A phenylalanine on a loop, just past two acidic residues, was the landmark of this site on an archaeal Roadblock/LAMTOR2 domain-containing protein. All structures and binding effects described here were predicted by computer, not measured at the bench.

Target: MIEAALRTLTSTEEVQTVHFLEKDGFVIYAHGEEPVEEATTNMTRWQTLIETAEEKAMITLVMEHGYVILHPVGTRMLVVKCNRMANLGAIRTAIREVHWPA

Starting nanobody: EVQLVESGGGVVQPGGSLRLSCAASGFAISKVTMYWYRQAAGIERELIAAISFLGSTRYVDSVKGRFTISRDNSENTMYLQMNSLRAEDTGLYYCARLSGSFILWGGPSGLIWGQGTLVTVSS

Folding the sequences together gives this model.
């Protein structure tokens, strides 16, 4: 169910990881090869950014080697990491078009 | 090298208690979401309890109130306290950590597993 809903993102070549997280740190879905320790270290930082964000806005972080997109979904958070070759417009559109299971 | 070693399984009567241990090496358990699964004969492994890297805990309904997941970061060990055991709790218990691609309610891919420890609840 969640895997199918995210397949457009996970099948995109420039997307490195897709993580879907609960507010309390539980991983609902993970895709990609990122080492777990790095992923969990960054999750706290990303939760802080989402919690301080005005409204439920999509946040794009520009990093030296790529981008990290944070998208709140109710009490959950979608985190998409992609390389510098990514078409951000297409990825953001794909995120907006996800049909989230009820 | 990442390793998980379960211990503490055994034979108990209904209503009894057991404490399972999952000793971890090669990583810090405080940095990773950890899971307990069980597998009864003839069925797939099922998630029964989890502890997030932030310390939050979750349980499936069938064990809620009877099982308690915890960890001791100084010993790098996770525990499962099982009370009020029932015959349906019989099975092979595995600890696991998140490693790669993972679906919370999906199959076992994306997890690194221990060898399992057998719990038998019988009179």
């Amino acid at each position: 169910m969640i895997e199918a809903a995210l397949r457009t993102l996970t099948s995109t070549e420039e997307v490195q990881t897709v993580h879907f997280l609960e507010k309390d740190g539980f991983v609902i879905y993970a895709h990609g090869e990122e080492p777990v320790e790095e992923a969990t270290t960054n999750m706290t930082r990303w939760q802080t950014l989402i919690e301080t964000a005005e409204e439920k806005a999509m946040i794009t972080l520009v990093m030296e080697h790529g981008y990290v997109i944070l998208h709140p979904v109710g009490t959950r958070m979608l985190v998409v990491k992609c390389n510098r070759m990514a078409n951000l417009g297409a990825i953001r559109t794909a995120i907006r078009e996800v049909h989230w299971p009820a | 090298e990442v390793q998980l070693v379960e211990s503490g399984g055994g034979v108990v009567q209904p209503g009894g208690s057991l404490r399972l241990s999952c000793a971890a090496s090669g990583f810090a358990i405080s940095k990773v979401t950890m899971y307990w699964y069980r597998q009864a004969a003839g069925i797939e492994r099922e998630l029964i309890a989890a502890i997030s890297f932030l310390g939050s805990t979750r349980y499936v309904d069938s064990v809620k109130g009877r099982f308690t997941i915890s960890r001791d970061n100084s010993e790098n060990t996770m525990y499962l306290q099982m009370n009020s055991l029932r015959a349906e709790d019989t099975g092979l218990y595995y600890c696991a950590r998140l490693s790669g691609s993972f679906i919370l309610w999906g199959g076992p891919s994306g997890l690194i597993w221990g060898q399992g420890t057998l719990v038998t609840v019988s009179s």

The binder's Thr33, Ala50, Ser52 and Arg58 gathered around that landmark, target Phe26, while CDR3 hydrogen-bonded to the neighboring strand. Each candidate added mutations to the current lead, the best binder so far.

The first candidate combined p.Val32Tyr and p.Ser56Gly. Val32 in CDR1 had grazed target Glu37 and Thr40, and Ser56 in CDR2 had rested against target Asp24. Predicted binding was weaker, and both mutations were dropped. No reliable pose emerged to show whether added bulk or added flexibility was responsible.

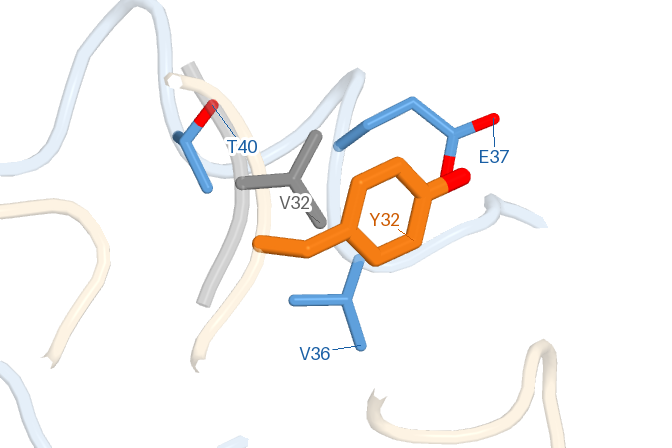
The mutation p.Val32Tyr is shown near target Glu37 and Thr40, with the old side chain gray, the new one orange and target residues blue. Only one of the repeated predictions is pictured each time, with dashes for its possible hydrogen bonds; the text follows the consensus of the predictions, so the two can differ.

Next came p.Ser52Tyr with p.Phe102Ile. Ser52 in CDR2 had hydrogen-bonded to the target's Asp24 backbone and touched Gly25 and Phe26; Phe102 in CDR3 had paired backbones with target Ala30. The candidate came out far behind in the prediction. Its placement was uncertain, but tyrosine plausibly crowded the target loop.

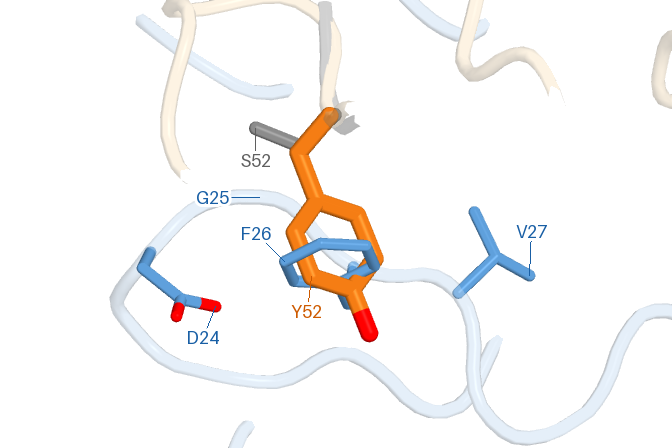
Target Asp24, Gly25 and Phe26 appear beside p.Ser52Tyr.

In CDR3, p.Ser101Thr and p.Leu104Pro replaced residues hydrogen-bonded to the backbones of target Gly32 and Ile28, respectively. This candidate was predicted to bind better and became the current lead. Thr101 lay against target Glu33, while Pro104, which cannot donate a backbone hydrogen bond, only brushed target Ala30. The binder's Phe102 lost its backbone bond, and Leu98 and Ile103 lost some packing. The loop seemed to have resettled, though these contacts did not explain the gain.

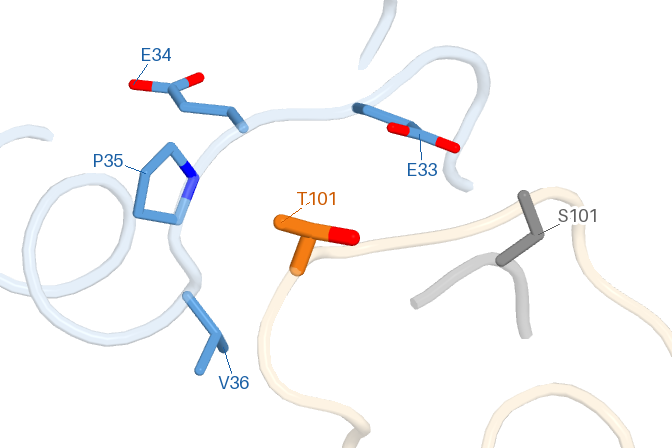
This view shows p.Ser101Thr with target Glu33 and Glu34.

The CDR2 pair p.Ser52Val and p.Phe53Ile altered the serine bonded to target Asp24 and a ring lying against target Gly25, Thr40 and Met43. Predicted binding was far weaker. Although no dependable model resulted, losing both hydroxyl and ring was a reasonable explanation.

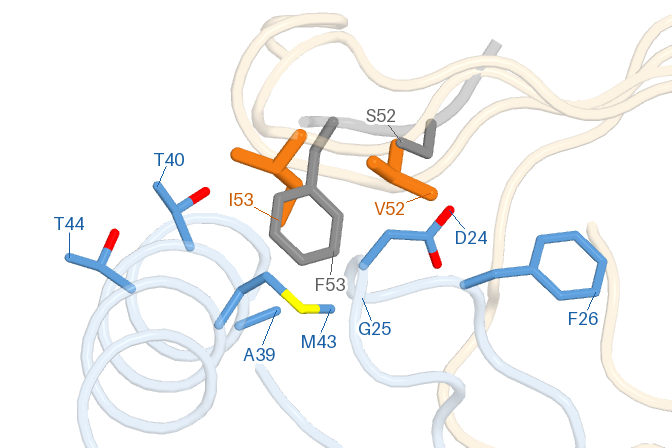
Both p.Ser52Val and p.Phe53Ile are drawn with target Asp24, Phe26 and Met43.

Another candidate carried p.Phe102Val and p.Leu111Ala in CDR3. Phe102 by then occupied a largely nonpolar target patch of His19, Val27, Ala30, Val36, Ala39 and Met43; Leu111 had no stable partner. The pair was predicted to bind worse. New contacts could not be assigned, but valine may have underfilled the patch in this loop arrangement.

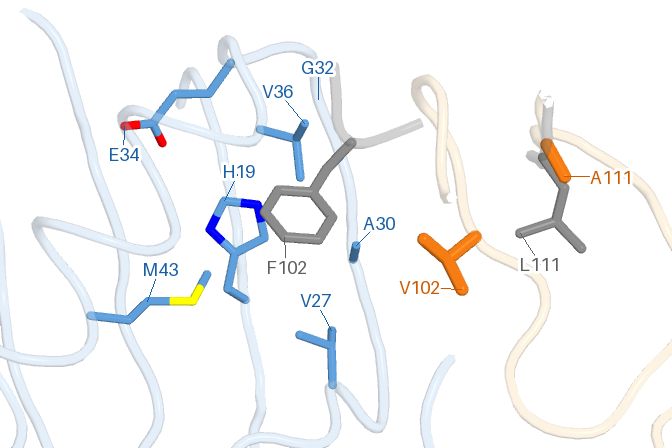
Target His19, Val27 and Met43 accompany p.Phe102Val and p.Leu111Ala.

Then p.Phe102Val, at the same patch, was paired with p.Thr101Ser, at the contact with target Glu33. This candidate also fell behind in the prediction and lacked a trustworthy pose. Suspicion fell on the shared valine, though it was never tested alone.

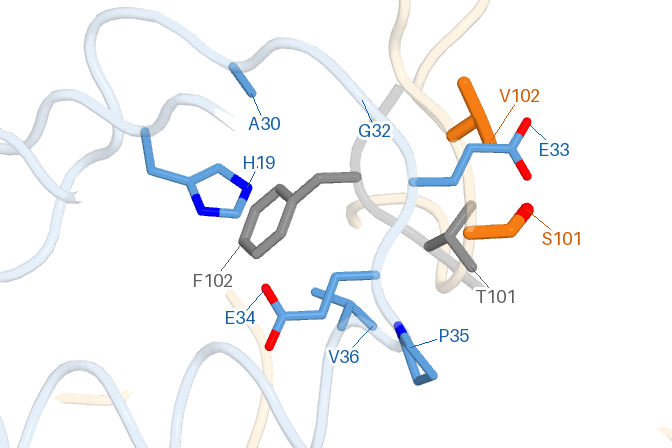
Here p.Phe102Val and p.Thr101Ser appear with target His19, Glu33 and Val36.

The mutations p.Phe27Tyr in CDR1 and p.Ser99Arg in CDR3 changed residues that had only skimmed target Glu37 and Val36, respectively. Predicted binding weakened. With the complex poorly defined, the cause remained unclear.

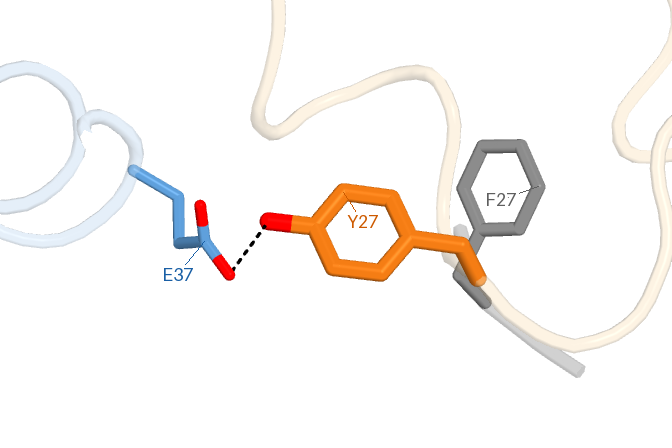
Target Glu37 is shown beside p.Phe27Tyr.

With p.Leu54Val and p.Ser99Thr, the changes fell on a CDR2 leucine against target Asp24 and Gly25, and on the serine grazing target Val36. The candidate was predicted to bind much worse and could not be placed reliably. Both new side chains branch close to the backbone, which may have strained their loops.

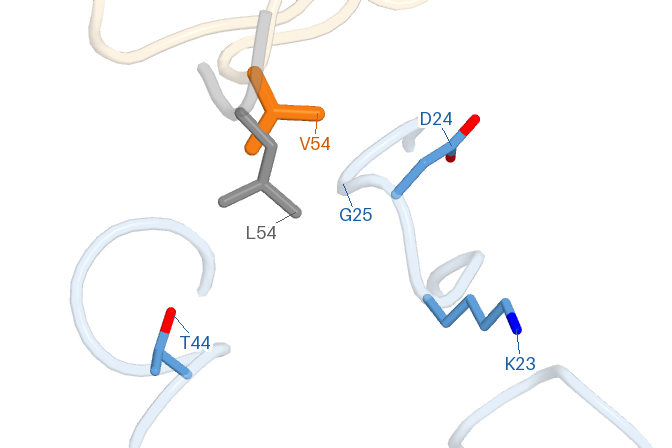
The close-up shows p.Leu54Val with target Asp24, Gly25 and Thr44.

The next candidate joined p.Phe27Tyr, at the light contact with target Glu37, to p.Ser52His, at the hydrogen bond to target Asp24. It came out far behind in the prediction. No clear pose emerged, but the result again suggested that position 52 suited a small hydroxyl side chain.

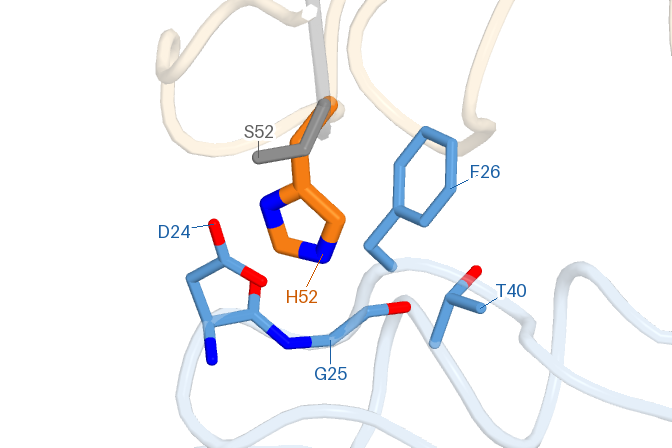
Target Asp24, Gly25 and Phe26 are drawn with p.Ser52His.

Back in CDR3, p.Leu98Asn and p.Trp105Tyr replaced a leucine touching target Val36 and a tryptophan hydrogen-bonded to target Glu3. Predicted binding was stronger, and both mutations entered the current lead. Asn98 made no lasting contact, but Tyr105 lay against target Phe26 and formed a backbone hydrogen bond with target Val27. The binder's Lys31 gained a hydrogen bond to target Thr41, and its Phe53 reached target Leu21. Anchoring CDR3 beside the landmark probably helped, although neither mutation was isolated.

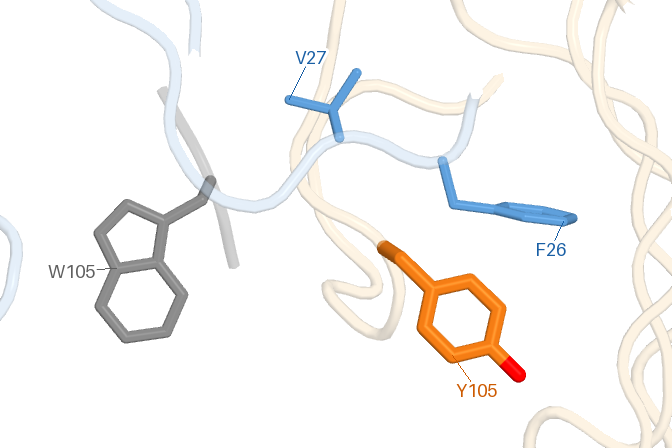
This view places p.Trp105Tyr beside target Phe26 and Val27.

On that background, p.Phe102Val was combined with p.Ser109Val. Phe102 had been touching target His19, Val27, Ala39, Thr40 and Met43, while Ser109 in CDR3 had no steady partner. The candidate was predicted to bind more tightly and became the current lead. Val102 met target His19, Val27, Val36 and Met43, and Val109 stayed unengaged. The binder's Arg97 gained a salt bridge to target Glu37 and its Pro104 met target Tyr29, though the Leu21 contact disappeared. Given the earlier setbacks, valine's value at 102 apparently depended on the surrounding loop or the accompanying mutation.

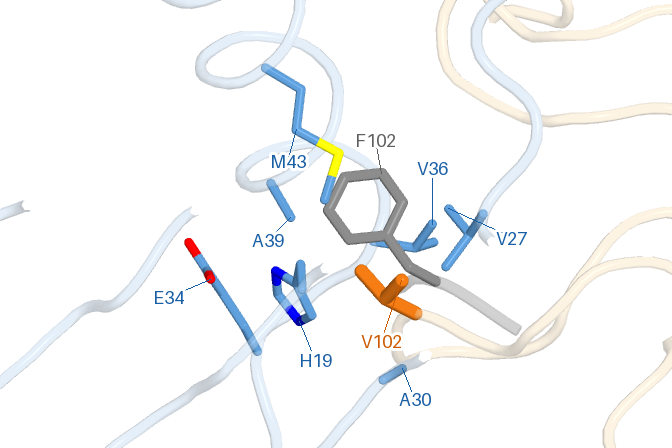
Target His19, Val27, Val36 and Met43 appear with p.Phe102Val.

Both p.Ala50Tyr in CDR2 and p.Tyr105Thr in CDR3 altered residues resting on target Phe26. Predicted binding was much weaker. The geometry was unresolved, but crowding on one side and a missing ring on the other could each have contributed.

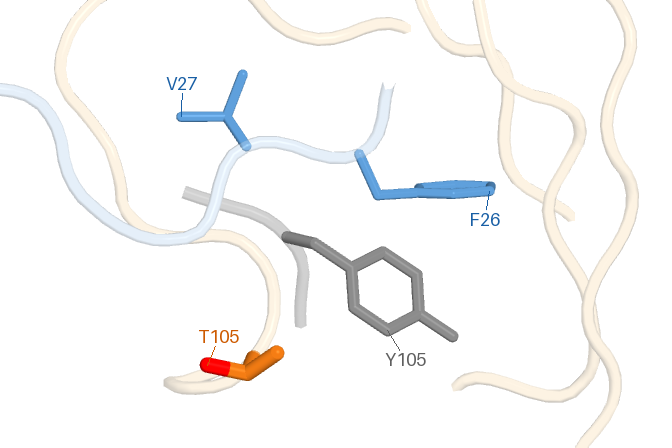
Here p.Tyr105Thr is shown with target Phe26 and Val27.

The pair p.Ser52Tyr and p.Pro104Tyr replaced the serine bonded to target Asp24 and the proline against target Tyr29 and Ala30. This candidate was predicted to bind far worse, with no convincing pose. Every replacement of Ser52 had accompanied a large loss, suggesting a tight fit, though each came with a second mutation.

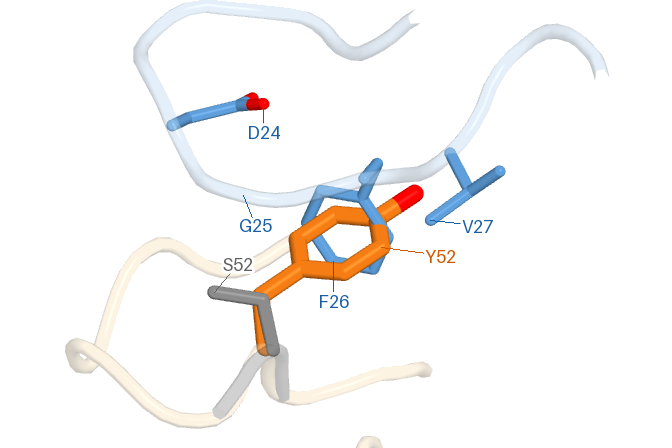
The mutation p.Ser52Tyr appears with target Asp24 through Val27.

Tyrosines also entered through p.Phe53Tyr and p.Val102Tyr, at positions that both touched target Met43. The prediction put the candidate far behind. Tyr53 kept target Gly25 and Thr40, Tyr102 touched only target Ala30, and neither reached Met43. Other losses included the backbone bond between binder Gly100 and target Val36. Larger, more polar side chains probably fitted this greasy patch poorly.

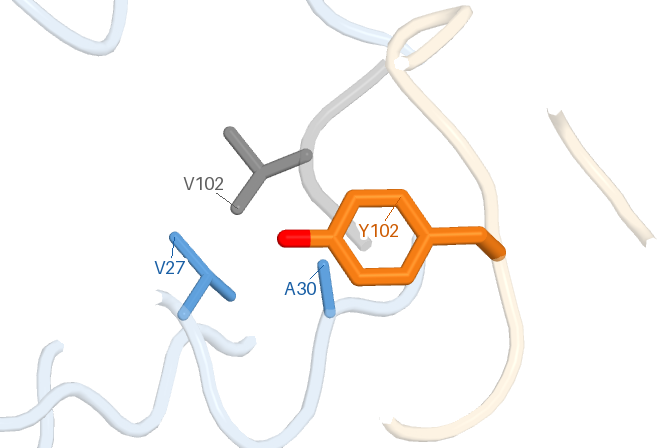
Target Val27 and Ala30 are shown with p.Val102Tyr.

The mutations p.Ser56Arg and p.Thr101Ser changed residues hydrogen-bonded to the backbones of target Asp24 and Glu34, respectively. Predicted binding was essentially unchanged, and the current lead stayed. Both bonds vanished, although Arg56 still touched target Asp24 and Ser101 grazed target Glu33, Glu34 and Val36. Perhaps positive charge near the acidic loop offset the losses.

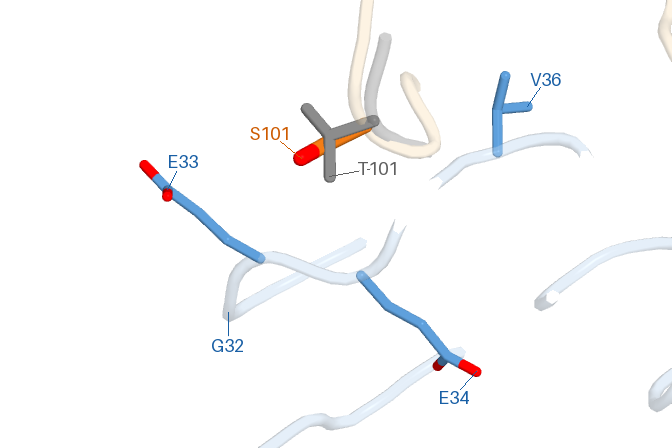
This close-up shows p.Thr101Ser with target Glu33, Glu34 and Val36.

A further candidate carried p.Arg58Trp and p.Val102Leu. Arg58 in CDR2 had formed a salt bridge with target Asp24 and leaned on target Phe26, while Val102 had occupied the nonpolar patch. The pair was predicted to bind far more weakly. No pose was dependable, but the lost charge pair was a plausible cause, and leucine may also have fitted poorly.

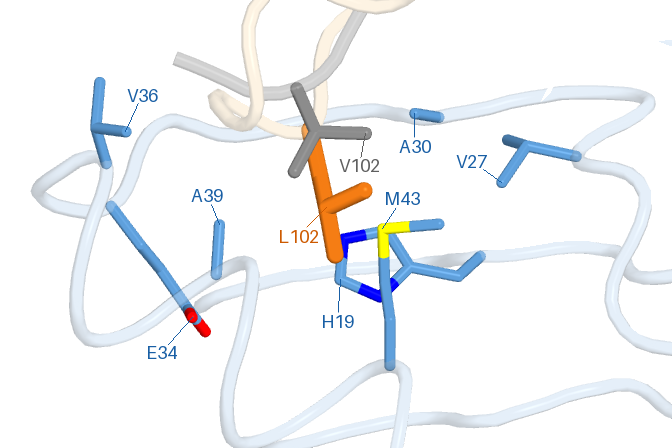
Target His19, Val27, Val36 and Met43 accompany p.Val102Leu.

The best design overall carried p.Leu98Asn, p.Ser101Thr, p.Phe102Val, p.Leu104Pro, p.Trp105Tyr and p.Ser109Val. It was predicted to bind far better than the starting nanobody, through a confidently modelled interface.

Final nanobody: EVQLVESGGGVVQPGGSLRLSCAASGFAISKVTMYWYRQAAGIERELIAAISFLGSTRYVDSVKGRFTISRDNSENTMYLQMNSLRAEDTGLYYCARNSGTVIPYGGPVGLIWGQGTLVTVSS

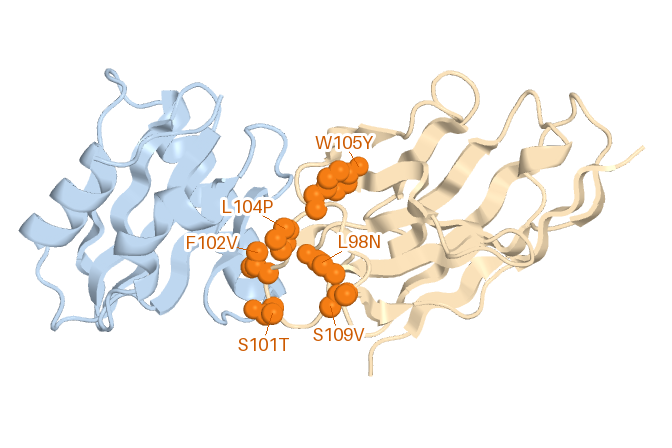
The whole final complex shows the target in pale blue, the binder in pale orange and the changed side chains as orange spheres.

The predictions favored a binder that enclosed the target's Asp24–Phe26 loop with small Ala50, hydrogen-bonding Ser52, nonpolar Phe53 and Leu54, positive Arg58 and aromatic Tyr105. In CDR3, the favored arrangement set compact, nonpolar Val102 against target Val27, Val36 and Met43, Pro104 against target Tyr29 and Ala30, and Arg97 opposite target Glu37, with Gly100 and Thr101 hydrogen-bonded to the target backbone. The changes to avoid were bulk at binder positions 50 and 52, loss of charge at 58, and tyrosines at 53 and 102. Because mutations always came in pairs, each of these preferences remained an inference.